Scientist: How does a nanobody grip a helical surface where small hydrophobic patches lie among charged side chains? That is the problem posed by the lactococcin A immunity protein from Ligilactobacillus acidipiscis.

The target sequence is: MKRNKAAEDIAKDINSLLQDAITEDERTLLIAAKRRLDKKEYLPKIVGGLKGDLTPLATGRKLSPQVSKFYLKLLNSKYSDKGLGRGLFAVWGNSF

The starting nanobody is: QVQLQESGGGLVQAGSSLRLACAATGSISSFLYMGWYRQAPGKQRGMVAIILDDGELVYADSVKGRFTISRDNAKNTVYLQMNSLKPEDTATYYCHAVELLKGLGGTGFDAYWGQGTQVTVSS

In silico complex, binder last:
């Protein structure tokens, strides 16, 4: 999946979740991620941050069903740093 | 510290309108989002309407077309215009705001709640 399409996919999911009956904590984290997507920040960092923010809610069994499904999607390897191409490009940029 | 003060609640007949206001101490330009939640007896507190920092509006399905949220940045106030009120809208309405924190170790957010204003809609 190309990076622009992955960003659009995640943004579409977030916009749909914001219309649902989700908790205040979930809403805050999703809006924060949406703001970073709108600013075109580096997608692997956005996804990694959002996974990290949602993990405590997941371990506490506090995720709503629809956000839990979204969280599991984010754990998929195609959304990992490796799957989104993070890291190796930065090393190449520093080789000069 | 941000404080939120609600006003505009009351007892009205079904089909009537009310306008809620929420005044904030300090600038609301730093809020990630601000808006209204409500809680009826025996139910969980739920989102009614919020306005995001970029001006985007989000409404609960049950109030779409009847309620309108707006913001006046100069007055640090968010309004909820409630039209065509139904008995099912009876609840305590709470102003809610979330602020991004910068320069602090750890957490990125503070959440604020007003004390609530009662809206009662009789049939």
């Amino acid at each position: 999946m190309k990076r622009n399409k992955a960003a659009e996919d995640i943004a579409k999911d977030i916009n749909s979740l914001l219309q649902d009956a989700i908790t205040e904590d979930e809403r805050t984290l999703l809006i924060a991620a949406k703001r970073r997507l709108d600013k075109k920040e580096y997608l692997p960092k956005i996804v990694g941050g959002l996974k990290g923010d949602l993990t405590p809610l997941a371990t506490g069994r506090k995720l709503s069903p629809q956000v839990s499904k979204f969280y599991l999607k984010l754990l998929n390897s195609k959304y990992s740093d490796k799957g989104l191409g993070r890291g190796l490009f930065a090393v190449w940029g520093n080789s000069f | 510290q941000v404080q939120l003060q609600e006003s505009g609640g009351g007892l009205v007949q079904a089909g009537s309108s009310l306008r809620l206001a929420c005044a904030a101490t300090g600038s609301i330009s730093s809020f990630l989002y601000m808006g209204w939640y409500r809680q009826a007896p025996g139910k969980q507190r739920g989102m009614v309407a919020i306005i995001l920092d970029d001006g985007e509006l989000v409404y609960a399905d049950s109030v779409k077309g009847r309620f309108t949220i707006s913001r006046d940045n100069a007055k640090n106030t968010v309004y909820l215009q409630m039209n065509s009120l139904k008995p099912e809208d009876t609840a305590t309405y709470y102003c809610h705001a979330v602020e991004l924190l910068k320069g602090l170790g750890g957490t990125g957010f503070d959440a604020y709640w007003g004390q609530g204003t009662q809206v009662t809609v009789s049939s």

Colleague: It has to cover the patches while accommodating the charges. Every structure and binding effect here is computed rather than measured, and numbering runs sequentially along each chain, with no antibody scheme.

At the start, the binder's L32, Y33, L52 and F109 cover the target's stretch from R27 to K34. Around them, the binder's R45, D53 and E56 form salt bridges with the target's E24, R35 and K34, respectively. Both chains have a D53, so I will say whose I mean.

Scientist: How does G106R, in CDR3, alter the way the binder recognises the target?

Colleague: Predicted recognition improves. The glycine has no stable contact, and the arginine only grazes the target's D53. However, the neighbouring binder residue T107 now rests against the target's L29 and hydrogen-bonds to its R36 and D53. Replacing a flexible glycine may settle the loop where T107 can engage. This mutant becomes the current lead.

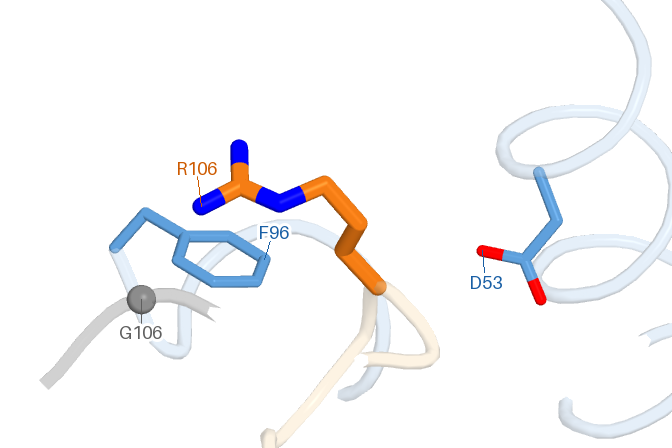
G106R near the target's D53 and F96, with the old binder overlaid on the new pose, the old side chain gray, the new one orange and target residues blue. Only one of the repeated predictions is pictured each time, with dashes for its possible hydrogen bonds; the text goes by what most predictions agree on, which may be fewer bonds.

Scientist: Is the R106L+F109L mutant going to bind the target worse?

Colleague: Yes, far worse, by prediction. In the current lead, R106 brushes the target's D53 and F109 lies against its D25 and T28. With leucine at both CDR3 positions, no reliable binding pose emerges. Losing the charge or the broad aromatic face could be responsible.

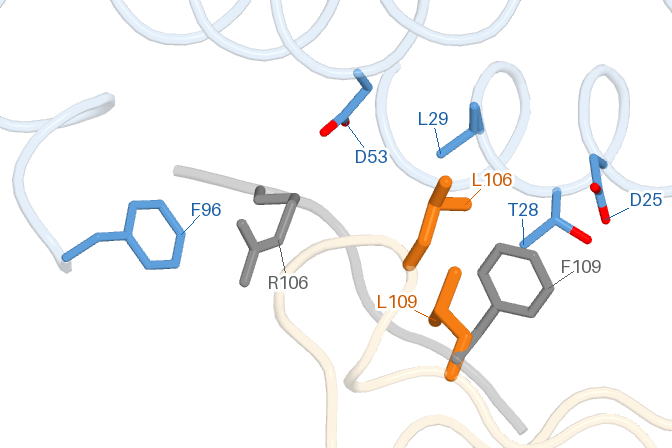
R106L+F109L overlaid on the earlier pose, with the target's D25, T28, L29, D53 and F96.

Scientist: Explain how L52I+V98G changes binding.

Colleague: It severely erodes predicted binding. L52 in CDR2 nestles against the target's I31 and K34, and V98 in CDR3 against its T28, but the mutant has no dependable pose. Isoleucine branches closer to the backbone and glycine removes a side chain, so either could spoil the fit.

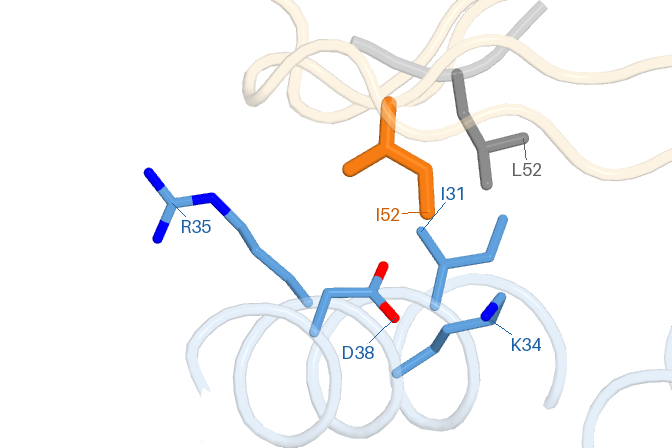
L52I beside the target's I31, K34, R35 and D38.

Scientist: Is binding enhanced by T107V+F109Y, both in CDR3?

Colleague: No, it is predicted to be diminished. Y109 keeps the phenylalanine's contact with the target's T28 and adds a hydrogen bond to its D25. V107 loses the threonine's hydrogen bonds to the target's R36 and D53, and only skims its L29, A32 and D53. Those lost bonds are a plausible cause, though this pair cannot separate the edits.

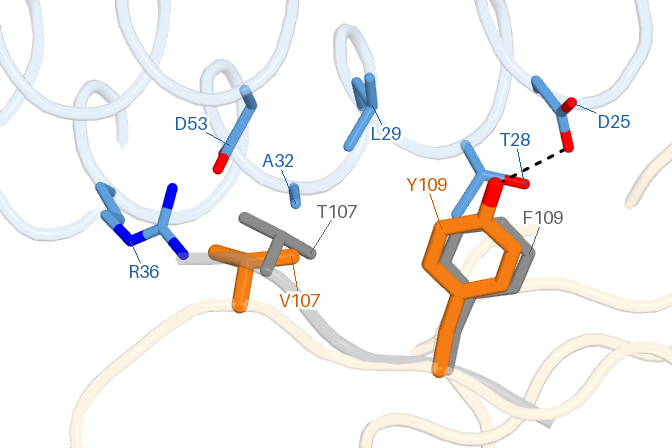
T107V+F109Y with the target's D25, T28, L29, A32, R36 and D53.

Scientist: If Y33K were the only difference from the current lead, would binding remain the same?

Colleague: No, it is expected to decrease sharply. Y33 in CDR1 spreads across the target's R27, T28 and I31 and hydrogen-bonds to T28. With lysine, the binder cannot be placed with confidence. A thin, flexible chain probably fails to replace the ring, and it would bring positive charge near the target's R27.

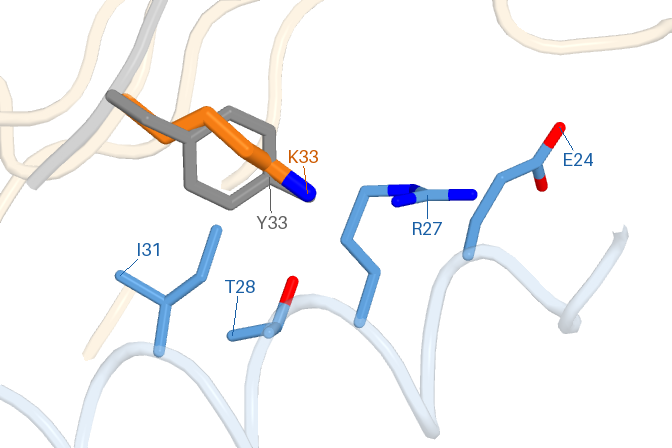
Y33K overlaid on the earlier pose, with the target's E24, R27, T28 and I31.

Scientist: What does L32W+F109R do to recognition?

Colleague: Predicted recognition worsens greatly, leaving no trustworthy pose. L32 in CDR1 normally fits against the target's I31 and A32, where tryptophan may be too bulky. Arginine at 109 might suit the target's D25, but it gives up the ring lying on T28. Either edit could do the damage.

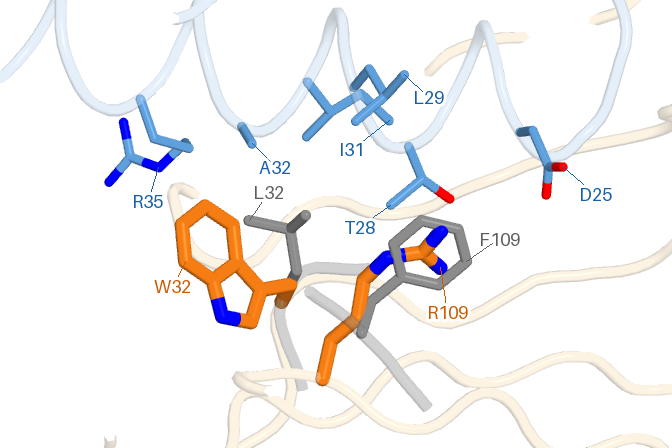
L32W+F109R overlaid on the earlier pose, with the target's D25, T28, L29, I31, A32 and R35.

Scientist: Is L100F, in CDR3, going to bind worse?

Colleague: Yes, the prediction is far worse. The leucine lightly touches the target's A32, and the phenylalanine grazes its R35 instead. The binder's R106 gains contact with the target's G49 and a salt bridge to its D53. But the binder's D53 stops packing against the target's R35, and T107 loses the target's L29 and R36. The larger ring seems to disturb its neighbours more than a new salt bridge can repay.

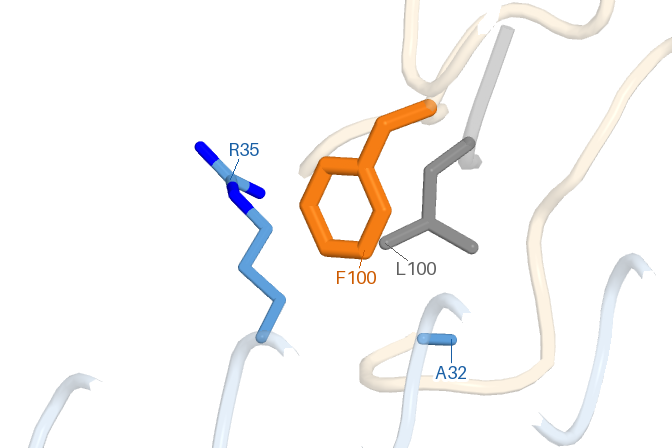
L100F near the target's A32 and R35.

Scientist: Briefly, how does D53E+L100I in the binder change binding?

Colleague: It leaves predicted binding about as is. In CDR2, E53 preserves the salt bridge to the target's R35, while I100 takes over the packing against that arginine. The binder's F109 gains the target's A32, but T107 loses its contact with the target's L29 and its hydrogen bonds to the target's D53. Gains and losses appear to cancel, and the current lead stays.

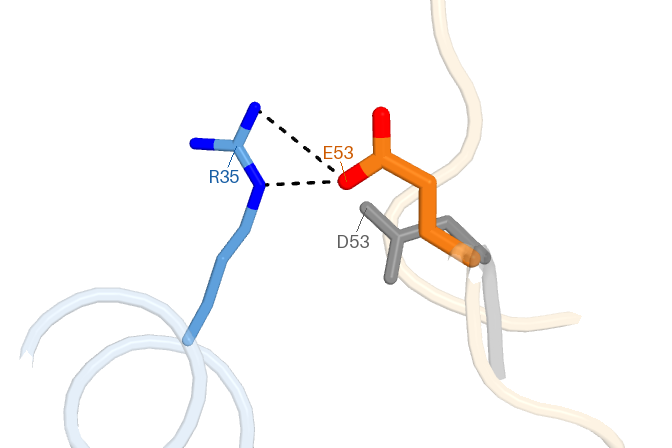
The binder's D53E beside the target's R35.

Scientist: Does L52K enhance binding?

Colleague: No, computed binding is greatly diminished, and no convincing pose remains. The leucine lies against the target's I31 and K34. Lysine would put a charge on that hydrophobic spot, beside another positive charge, which is probably unfavourable on both grounds.

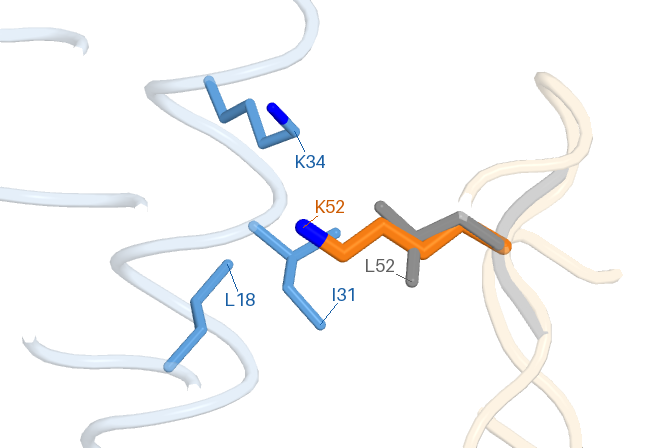
L52K overlaid on the earlier pose, with the target's L18, I31 and K34.

Scientist: With V98F as the only difference, would binding remain the same?

Colleague: No, it is predicted to fall steeply. The valine sits against the target's T28, as do the binder's Y33 and F109. With phenylalanine the pose becomes uncertain, perhaps because that corner has no room for another ring.

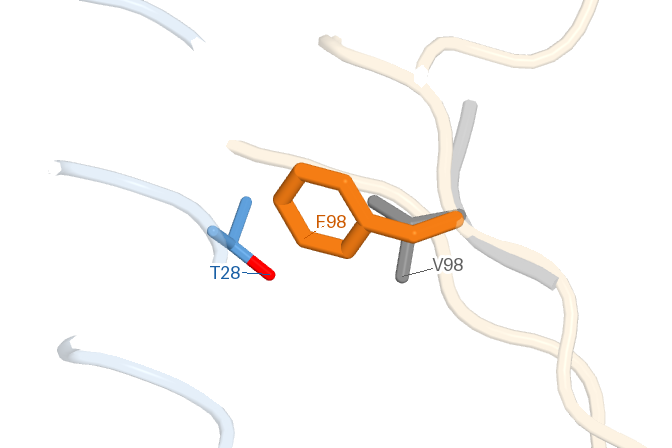
V98F overlaid on the earlier pose, with the target's T28.

Scientist: How does L52S alter recognition?

Colleague: Modelled recognition worsens greatly, again without a reliable pose. Serine is probably too short and polar to cover the target's I31 and K34 as leucine does. Since it is neutral, charge repulsion cannot be the whole explanation for this position's sensitivity.

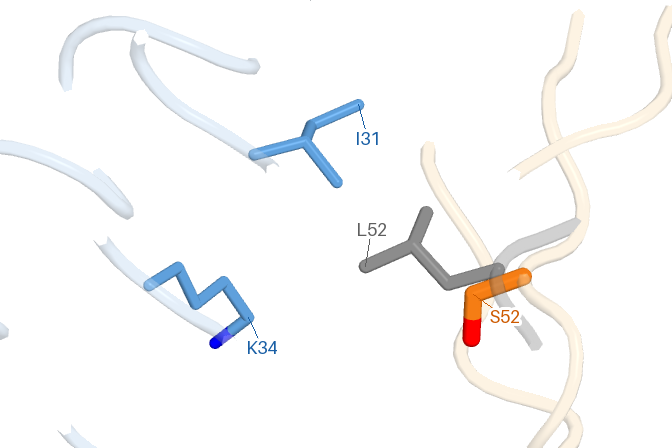
L52S overlaid on the earlier pose, with the target's I31 and K34.

Scientist: Will the K102P+F109Y mutant bind worse?

Colleague: No, it is predicted to bind better. Y109 retains the ring contact with the target's T28, and its hydroxyl adds a hydrogen bond to D25. The binder's L32 also reaches the target's R35. Neither lysine nor proline at 102 holds a contact, although proline could stiffen CDR3. Neither edit appears alone, so the credit belongs to the pair. Both join G106R in the current lead.

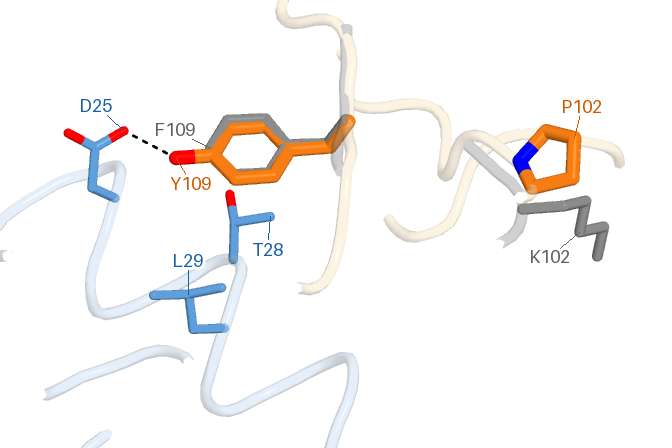
K102P+F109Y with the target's D25, T28 and L29.

Scientist: What does E99K do to binding?

Colleague: Predicted binding stays much as it is. Neither glutamate nor lysine at this CDR3 position holds on to the target, which may be why reversing the charge matters little. The binder's L100 gains packing against the target's A32, while L32 loses the target's R35. The edit is not kept.

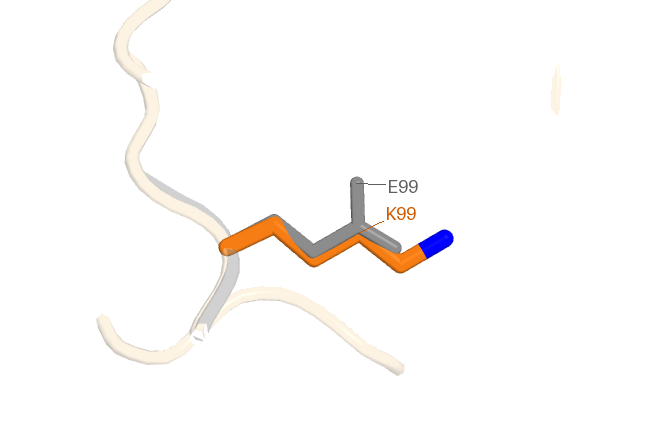
E99K, with no target residue close enough to draw.

Scientist: Is binding enhanced by T107V alone?

Colleague: No, the prediction has it diminished. Valine sits against the target's L29, A32 and D53, and the backbone hydrogen bond to that aspartate survives. The side-chain hydrogen bonds to the target's R36 and D53 disappear. Threonine and valine are nearly the same shape, so this points to the hydroxyl, and it fits the earlier T107V+F109Y result.

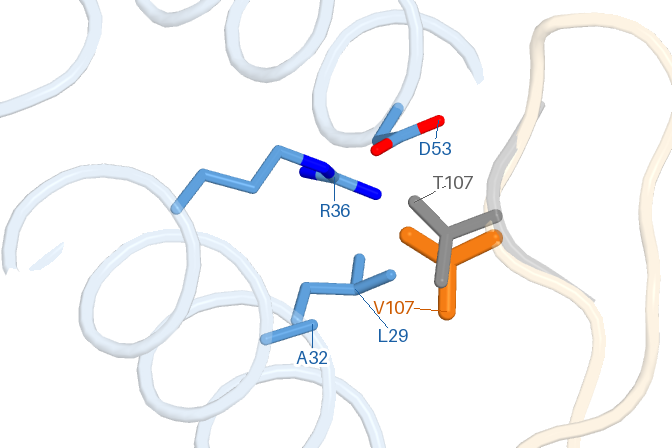
T107V with the target's L29, A32, R36 and D53.

Scientist: If S29A+E99K were the only difference, would binding remain the same?

Colleague: Yes, it is expected to remain about the same. Position 29 in CDR1 and position 99 make no lasting target contact before or after. The binder's L100 again settles against the target's A32, without evident benefit, so the current lead stands.

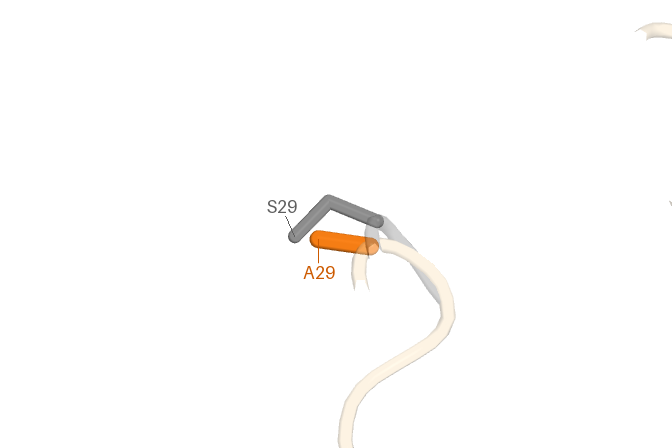
S29A, with no target residue near enough to show.

Scientist: How does V98L alter recognition?

Colleague: Predicted recognition becomes far worse. Leucine is only one carbon larger than the valine that meets the target's T28, yet no credible pose is found. Together with the phenylalanine and the glycine-containing pair, this suggests a space that closely matches valine.

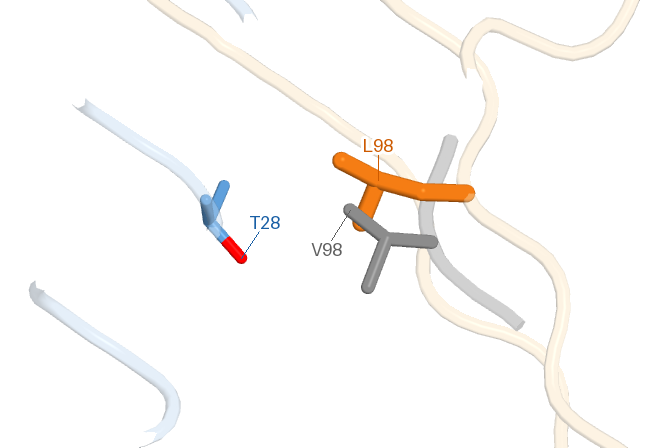
V98L overlaid on the earlier pose, with the target's T28.

Scientist: Is G105H going to bind worse?

Colleague: No, about equally, by prediction. This CDR3 glycine has no persistent contact, and histidine merely brushes the target's D53. The position seems to have room for a ring but gains little from it, so glycine stays.

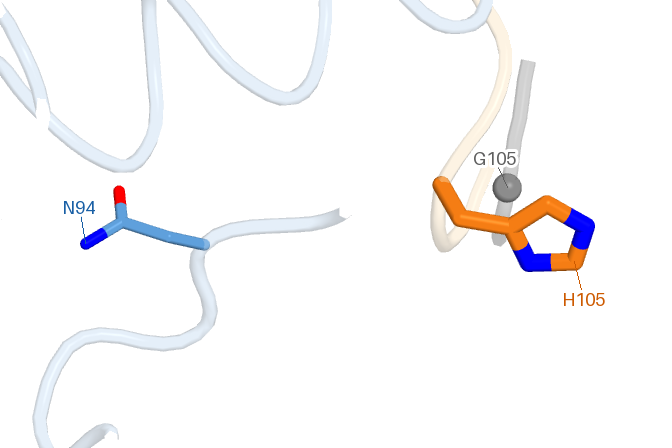
G105H near the target's N94.

Scientist: Briefly, how does S29A+F31M change binding?

Colleague: It leaves computed binding essentially as is. Neither CDR1 position engages the target steadily, with the old side chains or the new. The binder's L32 loses the target's R35, apparently at little cost. The current lead is retained.

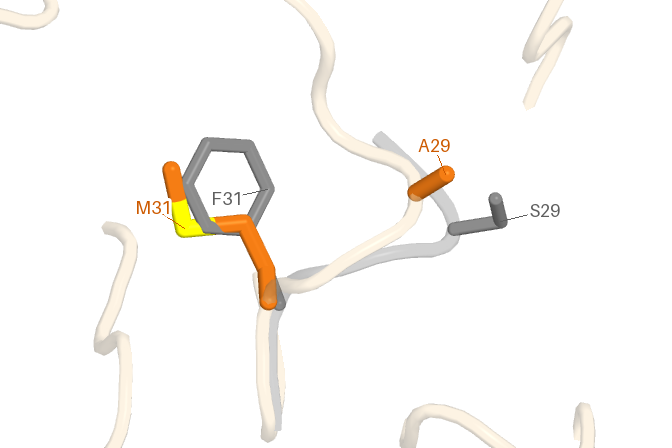
S29A+F31M, with no target residue close enough to draw.

Scientist: Which design comes out best overall?

Colleague: The one carrying K102P+G106R+F109Y. It is predicted to bind far better than the starting nanobody, with a confidently modelled interface in which R106 rests against the target's P56.

Its sequence is: QVQLQESGGGLVQAGSSLRLACAATGSISSFLYMGWYRQAPGKQRGMVAIILDDGELVYADSVKGRFTISRDNAKNTVYLQMNSLKPEDTATYYCHAVELLPGLGRTGYDAYWGQGTQVTVSS

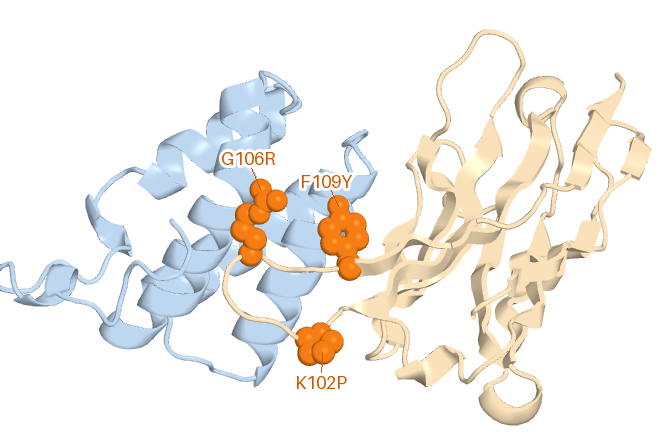
The whole final complex, with the target pale blue, the binder pale orange and side chains that differ from the start as orange spheres.

Scientist: So what does this target want from a binder?

Colleague: The predictions favor a closely fitted core over the target's R27, T28, I31 and K34. On the binder, that means tyrosine at 33, leucine at 52 and compact valine at 98. The best design also keeps leucine at 32 and has tyrosine at 109, whose ring covers the target's T28 while its hydroxyl reaches D25.

In CDR3, they favor arginine over glycine at 106, and threonine at 107 to hydrogen-bond with the target's R36 and D53. The salt bridges from binder positions 45, 53 and 56 persist in the best design, though no edit tests their removal. Binder positions 29, 31, 99 and 105 tolerate the changes tried.

The predictions argue against lysine at 33, a charged or small polar residue at 52, larger side chains at 98, phenylalanine at 100 and losing the hydroxyl at 107.